User: The target is an AAA+ ATPase domain-containing protein from a Deltaproteobacteria bacterium.

Target sequence: MRARDNPFGVDRLHALRFRGPGVEALWARARDLGRGALVGAEGSGKTTLLHALAAHVHAQGFSTIWIQLRRDARELTAEHRAVLAPVGSDHVVFVDGADLLPRLDRWWLVRRTRVAAAILGTLHAPGWLPTLAQLSTSPALLDDLVRELTGRSVHELAVDRDALYARHHGNLRAALRELYDQFAVA

Starting minibinder: DEREEFEQIARFARRNIRRLRALPDGPEAARAFQQLFEQLVEAAREDVDAASDELIALGFRIRRALQ

Predicted starting complex, target first:
């Protein structure tokens, strides 16, 4: 199978859908609180939902600022500070990996962005930003995603769904990545 | 009053960071001051709104001095 024909390709994985409150409801609550987080384990879809929320917020007329942190680069950089320099009341700040920030950087970020309409981020567990939504996964959700991506059930693909889900501890992105690798070999 | 005590701790730490910068470079001295700062940050708990601008600025000065 060619990579472009693989239904589990990277581009399709980025289209994973959240099965909870819509972005309008999440934004309404975030505006009320001034800050908030999408909370979920690795591979739960929180980054995808944060991107969808950013797109909605932009369509509402706000300027959006995106900060992404990585486990090997947890401190805010000069580049991050530069993109935050013009922050004002027409901005919404998005922090993917907000639980990675050291306490010093969290304090700086909150004070720097206090004029913003909101600050929104992702966390692996409830923490320093109020929880807007808890993203969880289930074997049933994996079934739904496989059908949406391929048009076929896990049984039609000869996939042991329960074993796949358990092997990845509910990380749907990892489970779908394994299916991608299986289809890429075939 | 908790805030006033916190600010006194921040002033104390600020005085010590100037002394640290004046010493010949040594990883032990830098590490000791980093540990002191981390203890002060821990005492402020995880309340993201608790830290003053002075404590934040001091923290960055300590971090720069140790890099």
């Amino acid at each position: 199978m060619r990579a472009r024909d693989n239904p589990f390709g990277v581009d399709r994985l980025h289209a994973l859908r959240f099965r909870g409150p819509g972005v309008e409801a999440l934004w309404a609550r975030a505006r009320d609180l001034g800050r908030g987080a999408l909370v979920g384990a690795e591979g739960s879809g929180k980054t995808t939902l944060l991107h969808a929320l950013a797109a909605h917020v932009h369509a509402q007329g706000f300027s959006t600022i995106w900060i992404q942190l990585r486990r090997d680069a947890r401190e805010l950089t000069a580049e991050h500070r530069a993109v935050l320099a013009p922050v004002g009341s027409d901005h919404v700040v998005f922090v993917d990996g907000a639980d990675l920030l050291p306490r010093l950087d969290r304090w700086w970020l909150v004070r720097r962005t206090r004029v913003a309409a909101a600050i929104l981020g992702t966390l692996h567990a409830p923490g320093w930003l109020p929880t807007l939504a808890q993203l969880s996964t289930s074997p049933a959700l994996l079934d739904d995603l496989v059908r949406e991506l391929t048009g076929r059930s896990v049984h039609e693909l000869a996939v042991d769904r329960d074993a796949l889900y358990a092997r990845h501890h509910g990380n749907l992105r990892a489970a779908l990545r394994e299916l991608y690798d299986q289809f890429a070999v075939a | 009053d908790e805030r006033e005590e916190f600010e006194q701790i921040a002033r104390f730490a600020r005085r010590n960071i100037r002394r640290l910068r004046a010493l010949p470079d040594g990883p032990e001295a830098a590490r000791a001051f980093q540990q002191l700062f981390e203890q002060l940050v821990e005492a402020a708990r995880e309340d993201v709104d608790a830290a003053s601008d002075e404590l934040i600025a001091l923290g960055f000065r300590i971090r720069r001095a140790l890099q």

Every structure and binding outcome here is computed rather than measured.

The first candidate is A44V+D53S, in the binder's second and third helices. What happens?

Expert: Neither Ala44 nor Asp53 has reliable contacts, because the starting design cannot be confidently placed on the target. The candidate underperforms in silico. Its placement is also uncertain, so contacts offer no explanation, and the start remains the working design.

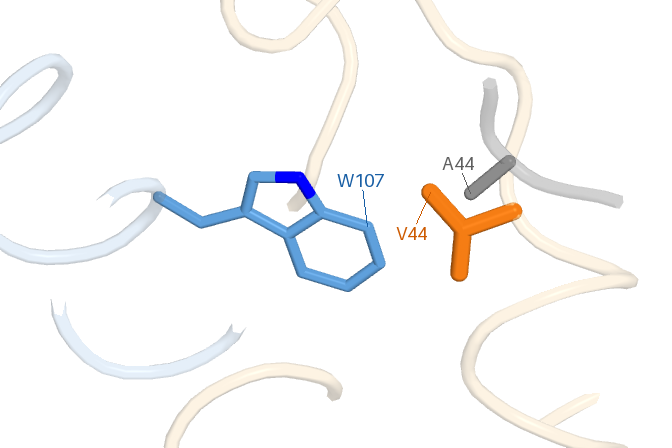
A44V near target Trp107, with old side chains in gray, new ones in orange and target residues in blue. The close-ups each come from a single predicted structure, whose polar contacts are dashed; the discussion ignores those that don't recur across predictions.

User: What about Q8E+Q67R?

Expert: Gln8, in the first helix, and Gln67, at the tail, likewise have no dependable contacts. This pair is predicted to bind more tightly and becomes the working design. Glu8 finds no consistent partner, but Arg67 forms a salt bridge with target Glu75. That charge pairing may help anchor the binder, though the two changes are not separated.

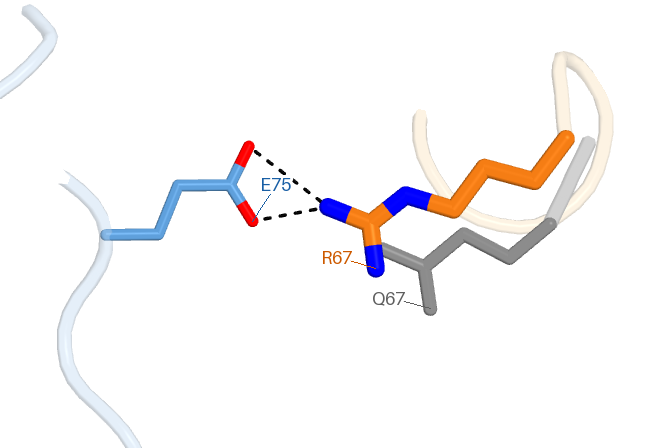
Q67R with target Glu75.

User: How does A51M+G59W fare?

Expert: In the third helix, Ala51 rests against target Trp107 and Gly59 grazes target Leu104. The modelled interface deteriorates sharply, leaving no credible placement. One or both larger side chains may keep the helix from approaching closely.

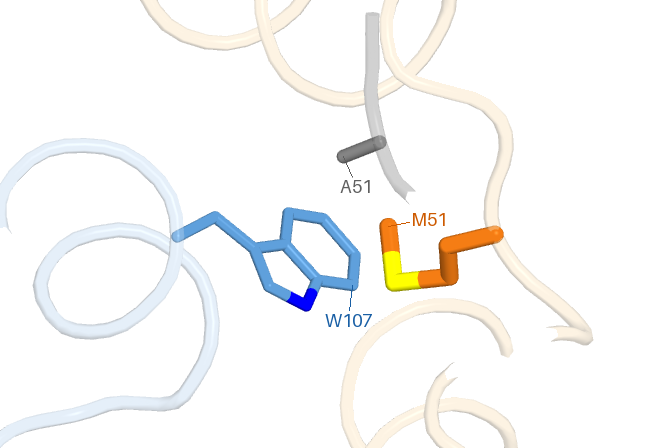
A51M with target Trp107.

User: And I56L+F60N?

Expert: Ile56 lies against the target's Trp107, Trp108 and Arg111, and Phe60 against its Leu104 and Trp108. The candidate is far less likely to bind, by the model, and its position becomes uncertain. Small, polar asparagine probably covers this greasy patch poorly, although leucine's different branching could also matter.

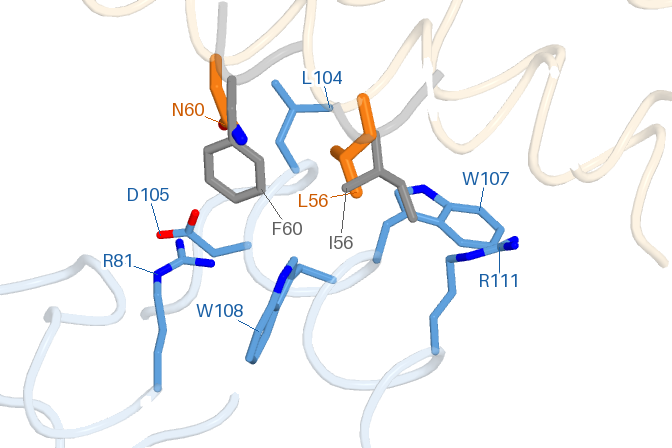
I56L+F60N with target Arg81, Leu104, Asp105, Trp107, Trp108 and Arg111.

User: What does S52E+D53N do?

Expert: Ser52 brushes target Arg111, while Asp53 makes a salt bridge with it. The pair is expected to hurt badly, and no reliable binding arrangement emerges. Asparagine lacks the charge for that bridge, and a glutamate next door apparently cannot compensate.

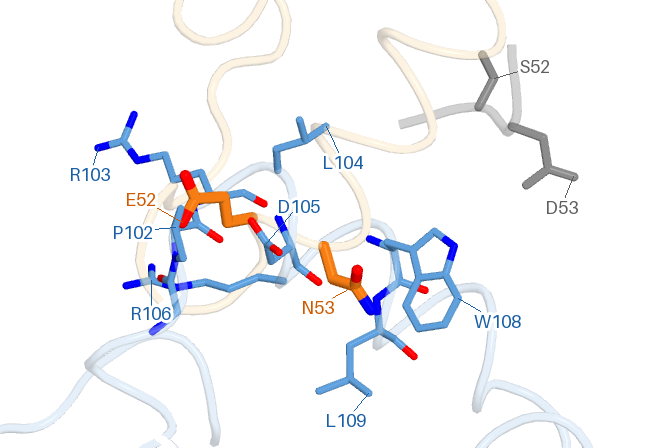
S52E+D53N with nearby target residues, including Arg103, Leu104, Asp105 and Trp108.

User: How about V41L+S52G?

Expert: Val41, in the second helix, leans on target Arg103, and Ser52 lightly touches target Arg111. This candidate is predicted to bind more weakly and cannot be placed with confidence. Leucine may fit less well, or glycine may loosen the third helix.

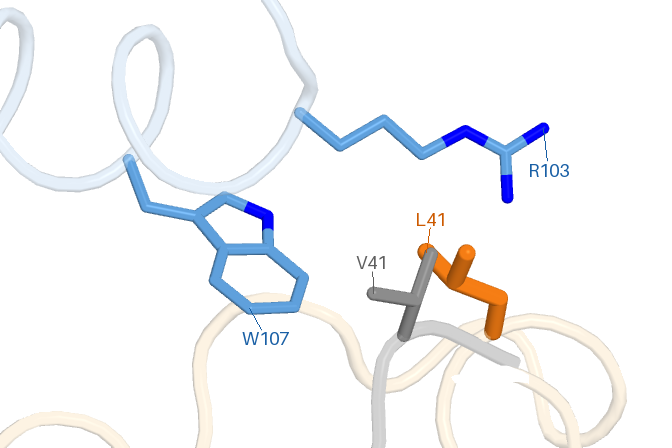
V41L with target Arg103 and Trp107.

User: What comes of I56V+F60W?

Expert: Ile56 and Phe60 together cover the target's Leu104, Trp107 and Trp108. The candidate underperforms heavily in silico, with no trustworthy placement. Both replacements are hydrophobic, so shape may matter, and tryptophan's double ring could be too bulky here.

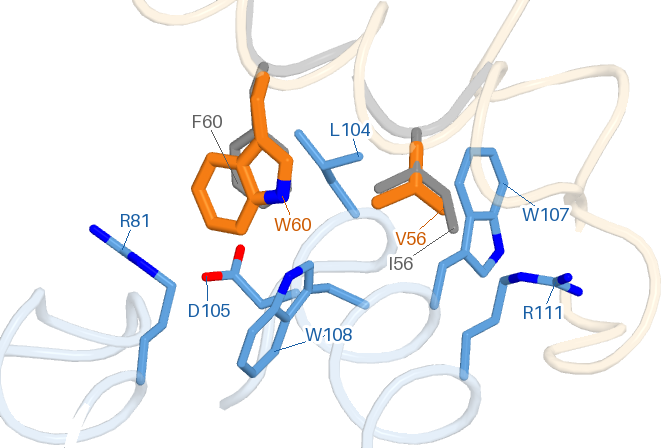
I56V+F60W with target Arg81, Leu104, Asp105, Trp107, Trp108 and Arg111.

User: And N16Q+Q39R?

Expert: Asn16 and Gln39, in the first and second helices, have no lasting contact with the target. The modelled interface improves, and this becomes the working design. The new residues make no stable target contacts either, so any benefit is presumably indirect.

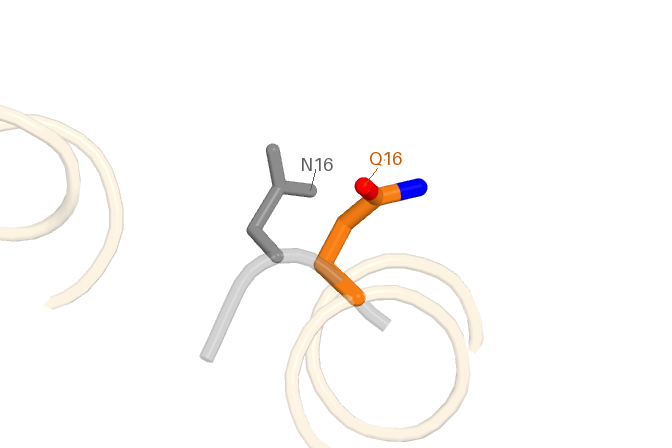
N16Q, with no target residue close enough to draw.

User: What happens with E46H+R67Q?

Expert: Glu46, in the second helix, forms salt bridges with target Arg103 and Arg106, as Arg67 does with target Glu75. The pair is expected to hurt. His46 only skims target Trp107, and Gln67 hardly reaches Glu75. Binder Leu55 gains contact with Trp107, but binder Arg45 loses a backbone hydrogen bond to Arg103. Losing the charge pairs is the likely cost.

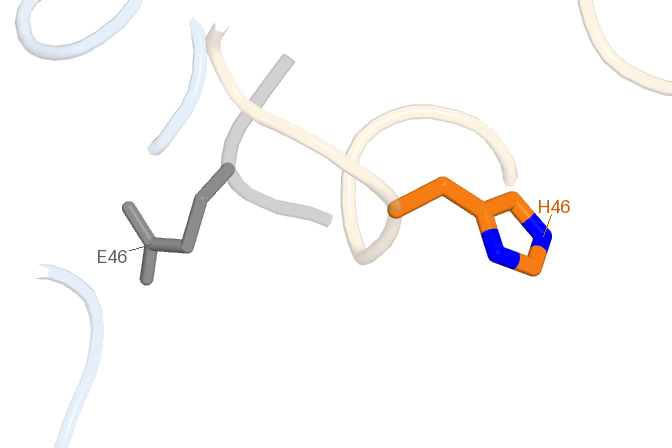
E46H, with no target residue close enough to draw.

User: How does A44Y+G59L compare?

Expert: Ala44 sits against target Trp107, and Gly59 just reaches target Leu104. The model rates this candidate much less likely to bind and cannot settle its position. As with A51M+G59W, crowding is plausible, but neither pair isolates position 59.

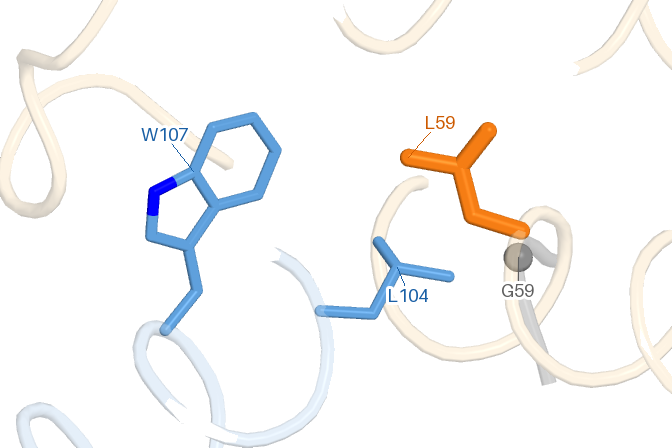
G59L with target Leu104 and Trp107.

User: What about L36E?

Expert: Leu36, in the second helix, has no persistent target contact. The candidate is predicted to bind far more tightly and becomes the working design.

Glu36 has no regular target partner either, but the binder shifts. In its first helix, Glu5 now pairs with target Arg111, Ile9 meets target Trp107, and Phe12 meets target Leu104. In its second helix, Val41 and Arg45 let go of Arg103, and Ala44 leaves Trp107. Replacing a greasy side chain with a charged one may favor this arrangement, though the contacts do not show how.

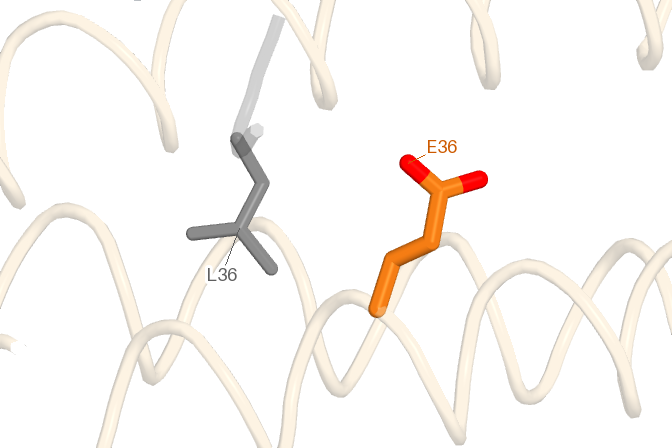
L36E, with no target residue close enough to draw.

User: And I56F+R63Y?

Expert: Ile56 nestles against target Trp107 and Trp108. Arg63, also in the third helix, makes salt bridges with target Glu75 and Asp105, despite lying near the positive Arg81. The modelled interface deteriorates greatly.

The binder sits differently, with Phe56 against the target's Arg103, Arg106, Trp107 and Trp128. Tyr63 hydrogen-bonds to Trp107 and contacts Val110, Arg111 and Arg114. These contacts apparently cannot replace the original fit and salt bridges.

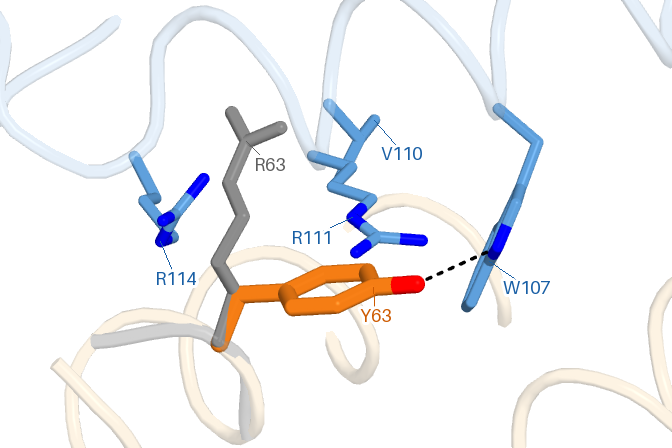
R63Y with target Trp107, Val110, Arg111 and Arg114.

User: What does E8R do?

Expert: Glu8 only grazes target Trp107. Predicted binding is essentially unchanged, so the working design stays. Arg8 makes the same glancing contact, suggesting that charge matters little at this edge.

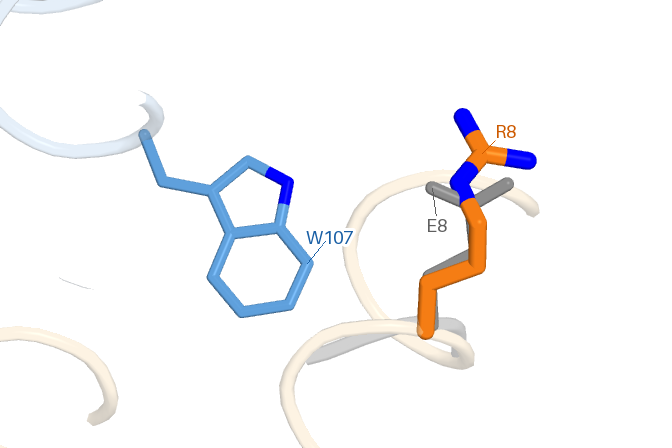
E8R with target Trp107.

User: How does S52W+F60V fare?

Expert: Ser52 brushes target Arg111, while Phe60 now touches the target's Arg81, Leu104, Asp105 and Trp108. The candidate underperforms in silico. Trp52 lies against Trp107 and Arg111, but Val60 scarcely reaches Leu104. Binder Glu2 gains a salt bridge to target Arg114, while binder Glu5 and Asp49 lose theirs to Arg111 and Arg114, respectively. Losing the ring and those bridges probably outweighs the gains.

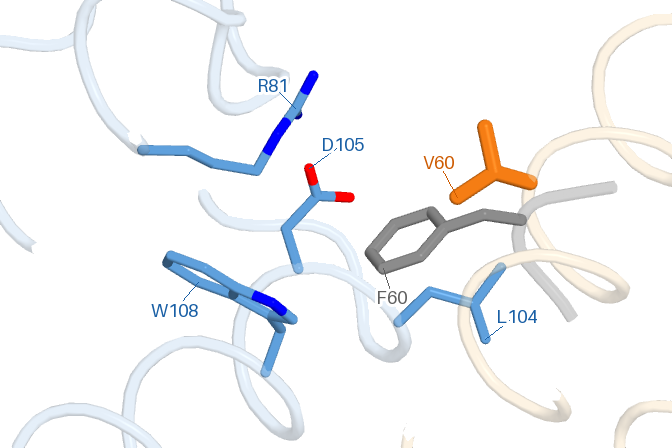
F60V with target Arg81, Leu104, Asp105 and Trp108.

User: What about I56V+F60Y?

Expert: Ile56 contacts target Trp107 and Trp108, beside Phe60 in its site around Leu104. The model finds this candidate about as likely to bind, and the working design stays.

Val56 keeps only Trp108. Tyr60 preserves the ring's contacts and adds hydrogen bonds to target Arg81 and Asp105, while binder Ser52 and Arg63 settle against Arg111 and Leu104, respectively. Gains may balance losses. Valine's acceptance here casts suspicion on tryptophan in I56V+F60W, although the working design has changed since.

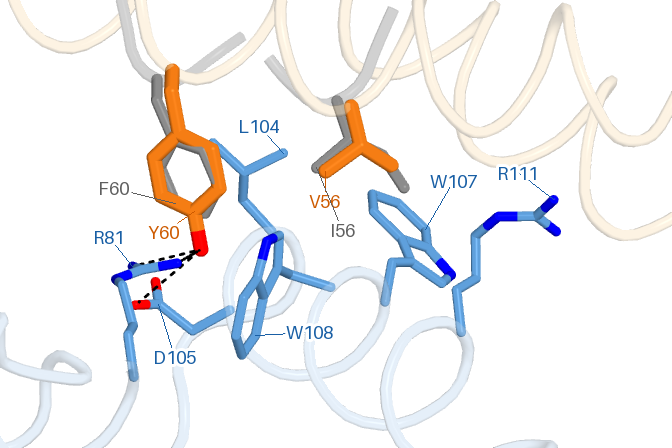
I56V+F60Y with target Arg81, Leu104, Asp105, Trp107, Trp108 and Arg111.

User: And I9V?

Expert: Ile9 rests on target Trp107. The modelled interface holds steady, and the change is not kept. Val9 still reaches Trp107, and binder Ile56 picks up target Arg111, so the shorter side chain seems sufficient.

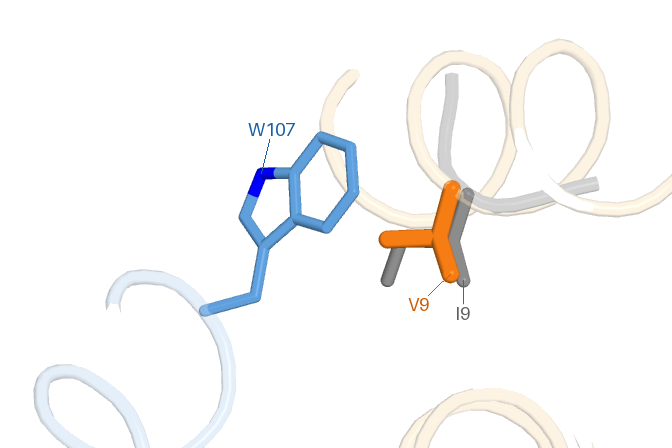
I9V with target Trp107.

User: Which design is best overall, and what does this target want?

Expert: The best carries Q8E+N16Q+L36E+Q39R+Q67R. It has a confident modelled interface and is predicted to bind far more tightly than the start.

Final sequence: DEREEFEEIARFARRQIRRLRALPDGPEAARAFQQEFERLVEAAREDVDAASDELIALGFRIRRALR

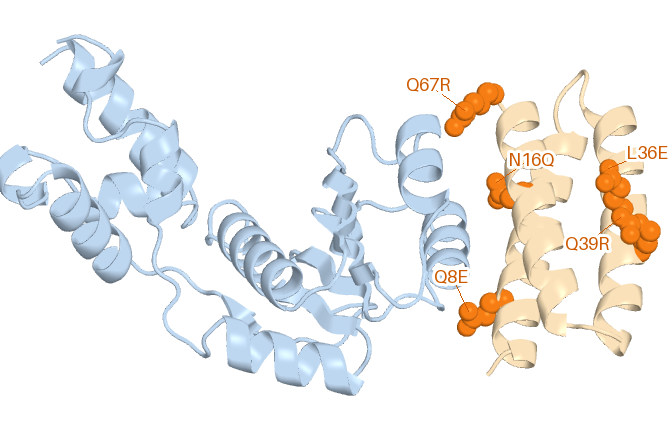
The final complex, with the target pale blue, the binder pale orange and side chains that differ from the start as orange spheres.

The predictions favor hydrophobic cover for the target's Leu104, Trp107 and Trp108, supplied by the binder's first and third helices. That means isoleucine or valine at binder positions 9 and 56, phenylalanine at 12, and phenylalanine or tyrosine at 60, with Val56 and Tyr60 tolerated as a pair.

Around this patch, they favor complementary charges. Binder Glu5, Asp49 and Asp53 meet target Arg111, and Asp49 also reaches Arg114. Binder Arg63 and Arg67 meet target Glu75, and Arg63 also reaches Asp105. Away from the contacts, glutamate is strongly preferred to leucine at binder position 36, while position 8 accepts either charge.

The predictions discourage removing those salt bridges, enlarging Gly59, putting phenylalanine at 56, or making position 60 much smaller or bulkier. These warnings come from paired changes, so each position's share remains uncertain.